The target is a bacterial HMA domain-containing protein.

Target sequence: MTTVTYSIPNISCNHCVHTITMELTDMAGVSSVEADMEGKQATISFEPPATETGIKELLTEINYPVAG

Starting nanobody, numbered sequentially along the chain: QVQLVESGGGLVQAGDSLRLSCAASGRTDSLSAMAWFRQAPGKEREFVAAIRLMSGITYYADSVRGRFTISKDNAKNTVNLRMNSLKSEDTAIYYCAAADRYPTTRARDEEKYNYWGQGTQVTVSS

Predicted structure:
């Protein structure tokens, strides 16, 4: 079980949080997602087959890229 | 297993509109995305449009953006492609594709899609 917290500057509303949560939770291997509108960040817990690379790619694909 | 059946293809004139439908059957509850690809004679199959079934987020090839619209219906088992302002360059076999919830996530990549339809011919005469 791996837990990461990412800064996601494009989070601007509750709909953004809902979209991120739905898409990441649908990814195989992701066990929890806590997205924070005020902090513009998300904390994700995961294990294989999910990977940090795969999570970041998904976030980019749905227009919520992690700040680099 | 998932089976995909395309419909709505045909012969139209440039400037016309056409609506393609793709009906999915079988174990459709595990699908994460559906898409349209097309292949013109002698060319490689290319991405046209995709929709993520959970969020409704859509993706378009640059050559069709603003002219084509992908949508899903209320049943979530059918995806439509409305094609407006058709050009002769749009002539191709159009394939419906669907993807399981696997971690590879790029909606425009052919390798994402596990299930493919037989294709429907669209021909646009000038």
């Amino acid at each position: 079980m791996t837990t990461v917290t990412y800064s996601i500057p494009n989070i601007s509303c509750n709909h953004c949080v809902h979209t991120i949560t739905m898409e990441l939770t649908d990814m195989a291997g992701v066990s929890s997602v806590e997205a924070d509108m005020e902090g513009k960040q998300a904390t994700i817990s995961f294990e294989p087959p999910a990977t940090e690379t795969g999570i970041k790619e998904l976030l980019t694909e749905i227009n919520y890229p992690v700040a680099g | 297993q998932v089976q995909l059946v395309e419909s709505g293809g045909g012969l139209v004139q440039a400037g016309d509109s056409l609506r393609l439908s793709c009906a999915a059957s079988g174990r459709t509850d595990s699908l994460s995305a559906m898409a349209w690809f097309r292949q013109a004679p002698g060319k490689e199959r290319e991405f046209v449009a995709a929709i993520r079934l959970m969020s409704g987020i859509t993706y378009y090839a640059d050559s069709v953006r603003g002219r084509f619209t992908i949508s899903k219906d209320n049943a979530k088992n059918t995806v439509n492609l409305r094609m407006n302002s058709l050009k002769s360059e749009d002539t191709a076999i159009y394939y419906c594709a669907a993807a399981d919830r696997y971690p590879t996530t790029r909606a425009r990549d052919e390798e994402k899609y596990n299930y493919w339809g037989q294709g429907t011919q669209v021909t646009v005469s000038s």

All structures and binding effects here are computational predictions, with no experimental measurements behind them.

## Variant 1

With Arg52Ser in the binder's CDR2 and Arg101His in CDR3, the variant underperforms the starting design in silico. Neither molecule is placed reliably on the target, so contacts cannot explain the difference. The starting sequence remains the working design.

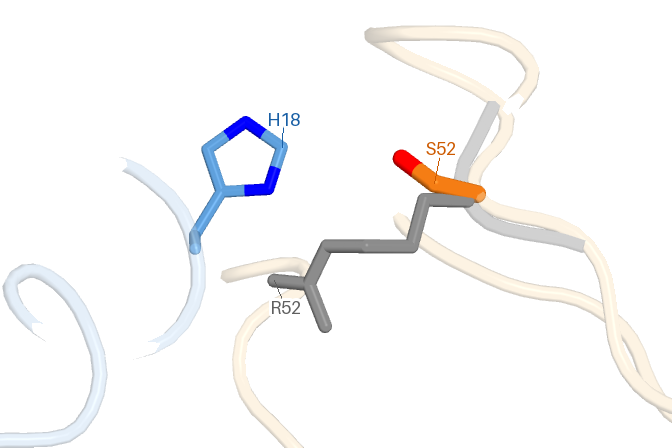
Arg52Ser near target His18, with the old binder laid onto the new pose, the old side chain gray, the new one orange and target residues blue. Each close-up shows one of several predicted models, with close polar atoms joined by dashes; the text follows the consensus of the predictions, so the two can differ.

## Variant 2

Thr105Trp, in CDR3, outperforms the working design in silico and is carried forward. With threonine there was no dependable pose, whereas the tryptophan rests against Glu61 on a target helix. Its broad ring plausibly supplies a packing surface that a small threonine cannot.

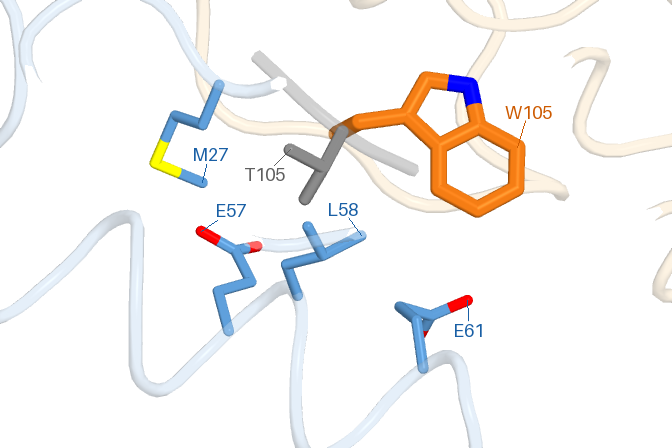
Thr105Trp with target Met27, Glu57, Leu58 and Glu61.

## Variant 3

Arg52Asn and Arg101Asn together underperform by a wide margin in silico. In the working design, Arg52 forms a salt bridge with target Glu23, while Arg101 forms one with target Asp26 and hydrogen bonds to its backbone. Short, neutral asparagines cannot replace that charge pairing, which may be why the pose becomes uncertain. Both arginines stay.

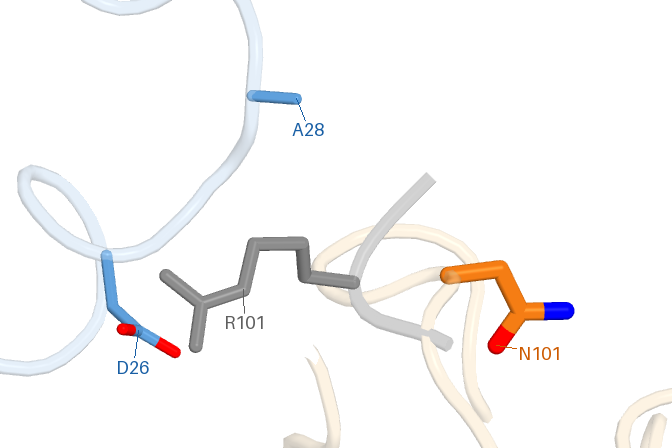
Arg101Asn with target Asp26 and Ala28, the variant laid onto the earlier design's pose.

## Variant 4

The CDR2 edit Met54Ile outperforms in silico and joins the working design. Methionine lay against target Met22 and Asp26, and isoleucine keeps those contacts while adding Glu23. A stiffer, branched hydrophobic side chain seems to fit this helix face more snugly.

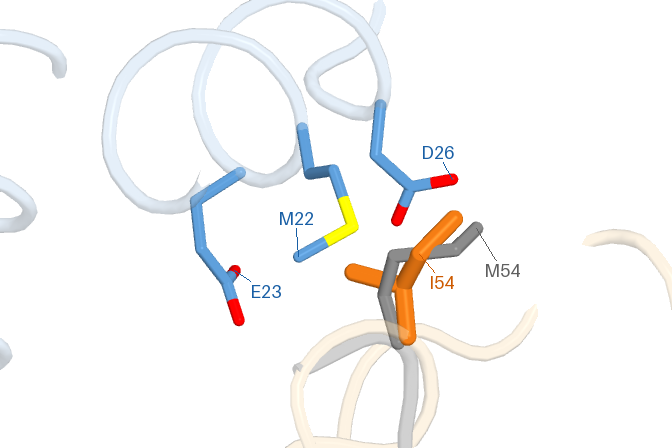
Met54Ile with target Met22, Glu23 and Asp26.

## Variant 5

Pro103Ser, in CDR3, heavily underperforms in silico and is set aside. The binder's proline sits against Pro49 in a target loop, and with serine the binder has no reliable placement. In this sequence context, proline's contact or its stiffening of CDR3 may help hold the pose.

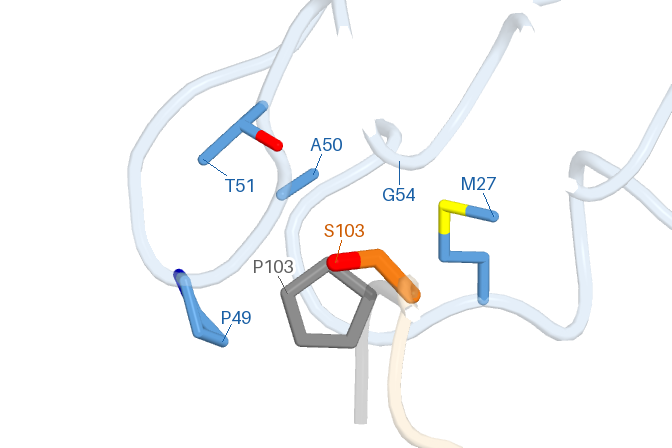
Pro103Ser with target Met27, Pro49, Ala50, Thr51 and Gly54.

## Variant 6

Combining Ser55His in CDR2 with Arg101Tyr gives a variant that greatly underperforms in silico. Ser55 hydrogen bonds to target Glu23, and Arg101 pairs with target Asp26 while its backbone bonds to that of Ala28. The variant has no trustworthy pose. Crowding by histidine or the lost positive charge could be responsible, and neither edit is kept.

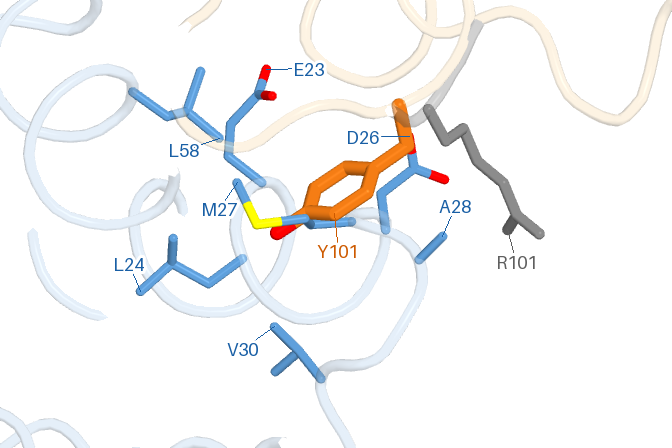
Arg101Tyr among target Glu23, Asp26, Ala28 and neighbors, the variant laid onto the earlier design's pose.

## Variant 7

Ser32Lys in CDR1, paired with Pro103Leu, also underperforms badly in silico. Ser32 only grazes target Asp26, and Pro103 meets target Pro49. Lysine might seem suited to an aspartate and leucine to a proline, yet the binder no longer settles convincingly. The contacts do not show which edit is responsible, and both are dropped.

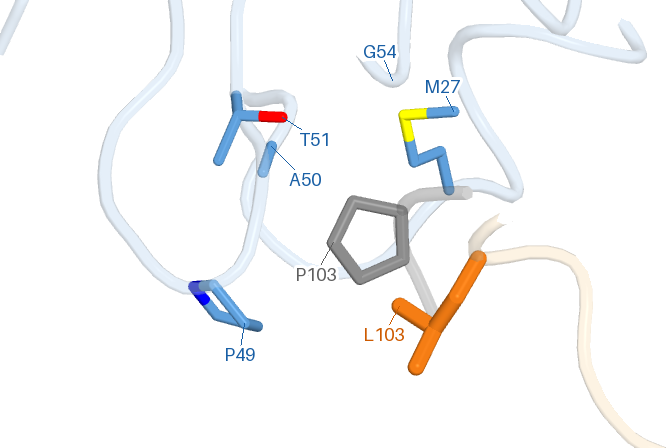
Pro103Leu with target Met27, Pro49, Ala50, Thr51 and Gly54.

## Variant 8

Ile54Asn sharply underperforms in silico, so isoleucine stays. It covers target Met22, Glu23 and Asp26, whereas the similarly sized but polar asparagine leaves the pose undefined. Since methionine also supported a pose, this position appears to need a hydrophobic side chain, despite the acidic neighbors.

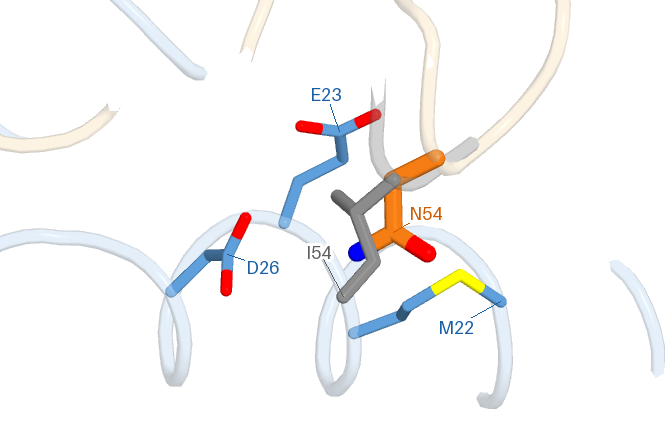
Ile54Asn with target Met22, Glu23 and Asp26.

## Variant 9

Ser32Leu with the CDR2 edit Tyr59Asn underperforms severely in silico and is discarded. Tyr59 lies against target Glu61 and hydrogen bonds to its backbone, while Ser32 brushes target Asp26. No dependable pose survives the edits. Leucine may be too bulky or asparagine too short, but the pair cannot separate these possibilities.

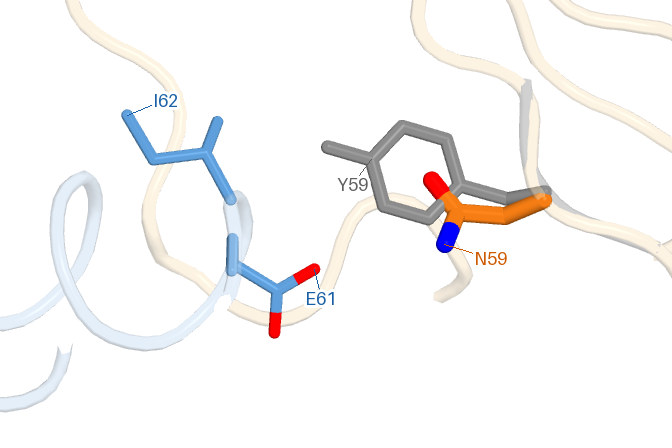
Tyr59Asn with target Glu61 and Ile62, the variant laid onto the earlier design's pose.

## Variant 10

Tyr59Lys plus Ala107Asn in CDR3 underperforms in silico, leaving the working design unchanged. Lys59 keeps tyrosine's contacts with target Glu61 and adds a hydrogen bond to target Asn63. Asn107 retains alanine's backbone bond to Glu61 and adds side-chain bonding and packing there.

Meanwhile, the binder's Trp105 gains a backbone hydrogen bond to target Glu57 but stops resting against Glu61. The new polar contacts may not repay that loss, especially as they compete with water.

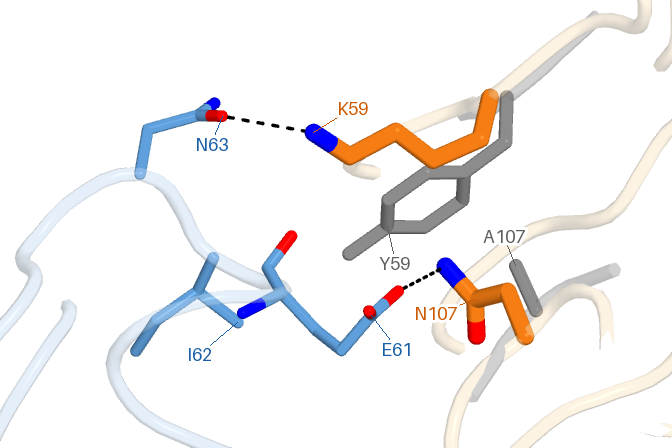
Tyr59Lys and Ala107Asn with target Glu61, Ile62 and Asn63.

## Variant 11

In silico, the neighboring CDR3 edits Trp105Phe and Arg106Ile underperform by a large margin. Trp105 and Arg106 both press against target Glu61, and Arg106 forms a salt bridge with target Glu57. Their replacements only skim Glu61, and the salt bridge is gone. The smaller ring and the missing charge could each contribute, and both edits are dropped.

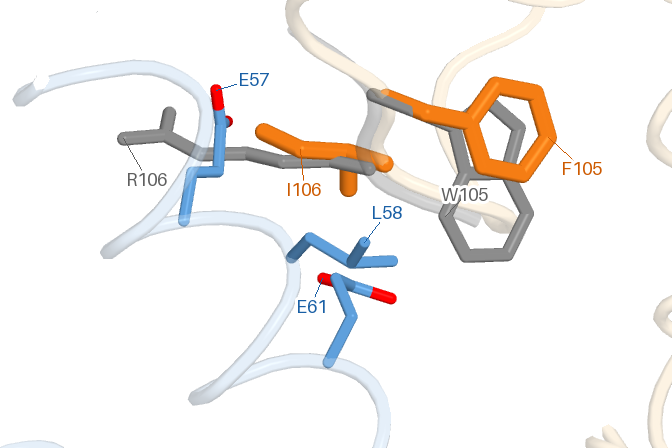
Arg106Ile and Trp105Phe with target Glu57, Leu58 and Glu61.

## Variant 12

A variant carrying Arg52Gln and Arg101Pro strongly underperforms in silico and is not kept. The charges that paired with target Glu23 and Asp26 are removed, and the pose becomes unreliable. Proline also lacks a backbone NH and restricts the loop, which could disturb the backbone bond between binder position 101 and target Ala28.

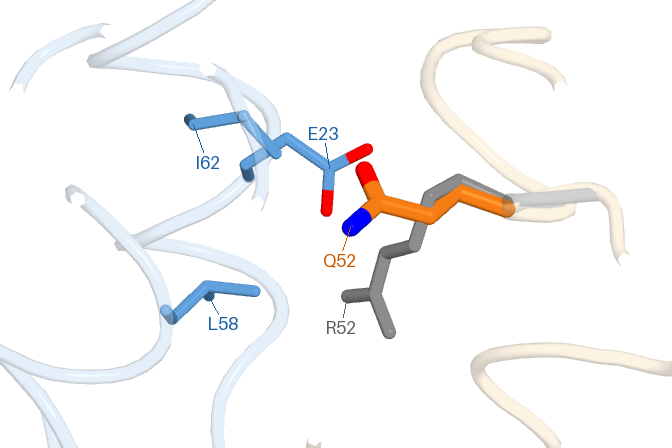
Arg52Gln with target Glu23, Leu58 and Ile62, the variant laid onto the earlier design's pose.

## Variant 13

Tyr59Met together with Pro103Ser outperforms by a wide margin in silico and becomes the working design. Both positions actually lose contact. Met59 gives up tyrosine's hydrogen bond and only grazes target Glu61, while Ser103 has no lasting partner in place of target Pro49. However, the binder's Arg52 and Trp105 now both reach target Leu58, suggesting that the binder reseats against this hydrophobic residue.

Pro103Ser alone did very poorly in variant 5, so its outcome depends on what occupies position 59. Tyr59Met is not tested alone, so whether it needs the serine is unknown.

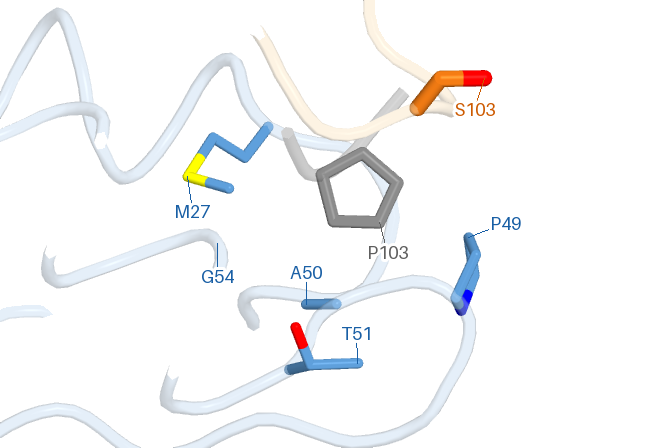
Pro103Ser with target Met27, Pro49, Ala50, Thr51 and Gly54.

## Variant 14

On its own, Ser32Asp greatly underperforms in silico, and serine is retained. Serine makes only glancing contact with target Asp26, yet aspartate leaves the binder without a reliable pose. Repulsion between the carboxylates is a likely cause, though the added size may matter too.

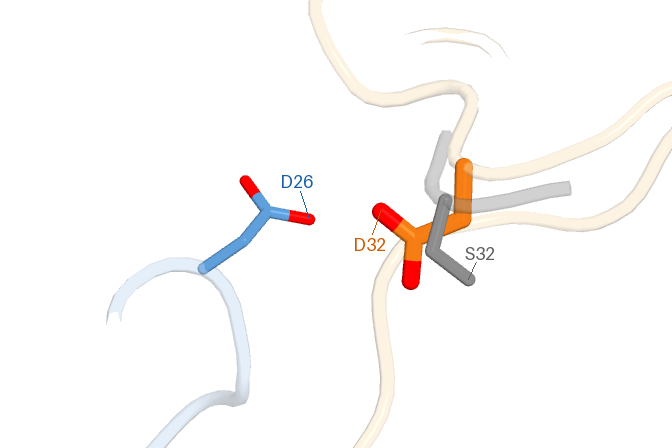
Ser32Asp with target Asp26.

## Variant 15

Ile57Trp in CDR2 and Thr104Asn in CDR3 underperform heavily in silico and are set aside. Trp57 keeps isoleucine's contact with target Ile62, bonds to its backbone and also reaches target Glu61. Position 104 trades contact with target Gly54 for a hydrogen bond to target Glu57.

Elsewhere, the binder's Arg52 loses target Leu58, and Arg101 loses its backbone bond to target Ala28. The larger side chains may gain locally while shifting the binder off more valuable contacts.

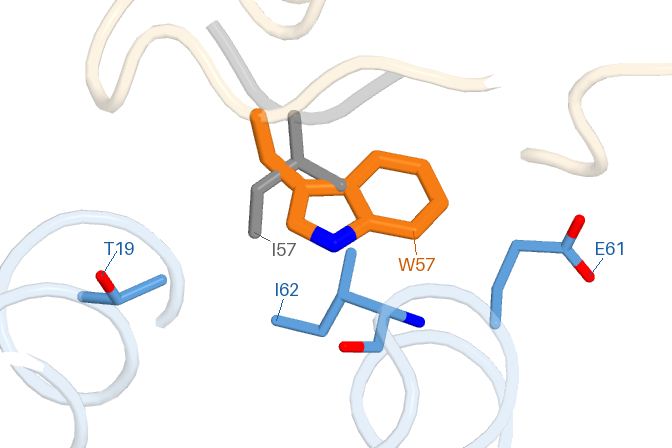
Ile57Trp with target Thr19, Glu61 and Ile62.

## Variant 16

The CDR3 pair Asp100Ser and Thr104Ser outperforms in silico, and both edits are carried forward. Position 100 has no persistent target contact before or after. Thr104 sat against target Gly54, while Ser104 only brushes Gly54 and Glu57. These contacts do not explain the gain, although removing a negative charge near an acidic surface could help.

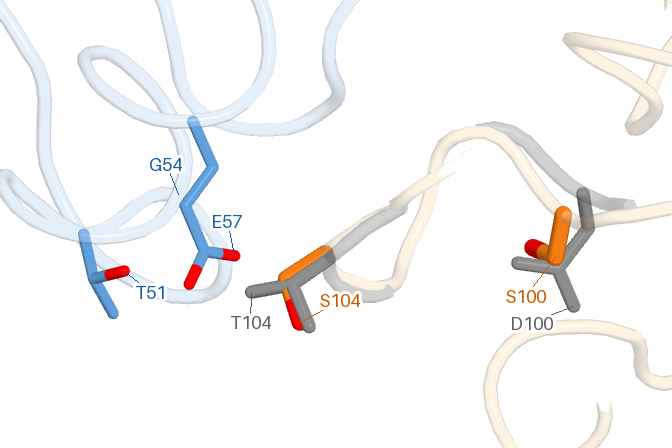
Thr104Ser and Asp100Ser with target Thr51, Gly54 and Glu57.

## Variant 17

Ser32His with Arg106Ala underperforms in silico and is not adopted. His32 grazes target Asp26 much as serine did. Ala106 loses arginine's salt bridge to target Glu57 and retains only a faint touch on Glu61. That loss is the more visible explanation, though the edits are not separated.

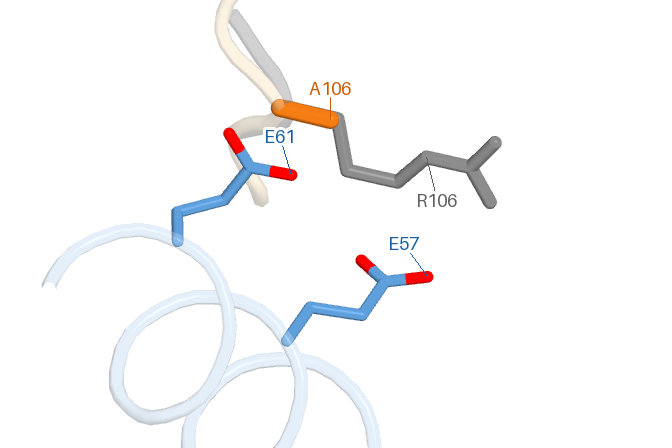
Arg106Ala with target Glu57 and Glu61.

## Variant 18

Arg52Val alone drastically underperforms in silico, so arginine stays. Arg52 lies against target Glu23 and Leu58 and forms a salt bridge with Glu23, whereas valine yields no credible pose. This single edit suggests that arginine's reach and charge matter in their own right, consistent with the earlier paired edits.

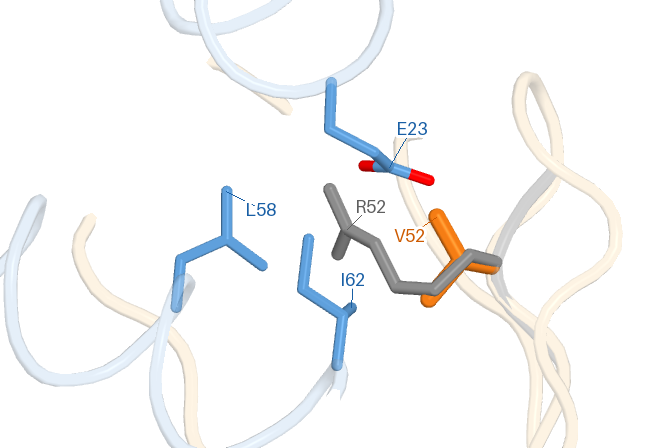
Arg52Val with target Glu23, Leu58 and Ile62, the variant laid onto the earlier design's pose.

## The final design

The best design overall is variant 16, carrying Met54Ile, Tyr59Met, Asp100Ser, Pro103Ser, Thr104Ser and Thr105Trp. It far outperforms the start in silico, and its interface is predicted with confidence.

Final sequence: QVQLVESGGGLVQAGDSLRLSCAASGRTDSLSAMAWFRQAPGKEREFVAAIRLISGITMYADSVRGRFTISKDNAKNTVNLRMNSLKSEDTAIYYCAAASRYSSWRARDEEKYNYWGQGTQVTVSS

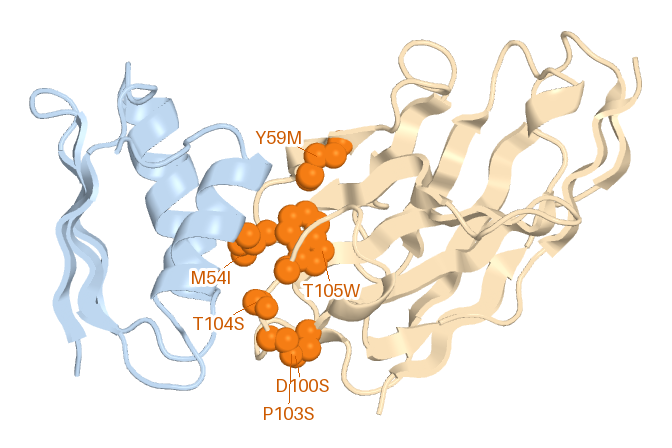
The final complex, with the target pale blue, the binder pale orange and side chains that differ from the start as orange spheres.

The predictions favor a binder that meets this target's acidic helices with long, positive side chains and hydrophobic packing. In CDR2, they favor Arg52 spanning target Glu23 and Leu58, and a hydrophobic residue at 54, isoleucine over methionine, against target Met22, Glu23 and Asp26. Alongside these, Ser55 hydrogen bonds to Glu23 and Ile57 rests against target Ile62.

In CDR3, they favor a large aromatic, Trp105, over target Leu58 and Glu61, with Arg106 pairing with target Glu57. Arg101 bonds to the backbones of target Asp26 and Ala28, though it is never edited alone. Tyr102 lies against Ala28, and the backbone of Ala107 bonds to Glu61. Met59 with Ser103, and Ser100 with Ser104, are favored as pairs despite making little direct contact.

The predictions argue against replacing the interface arginines, putting a polar residue at binder position 54, or placing an acid at position 32 beside target Asp26. They also disfavor bulkier side chains and extra hydrogen bonds that come at the cost of existing contacts with target Leu58, Glu61 or Ala28.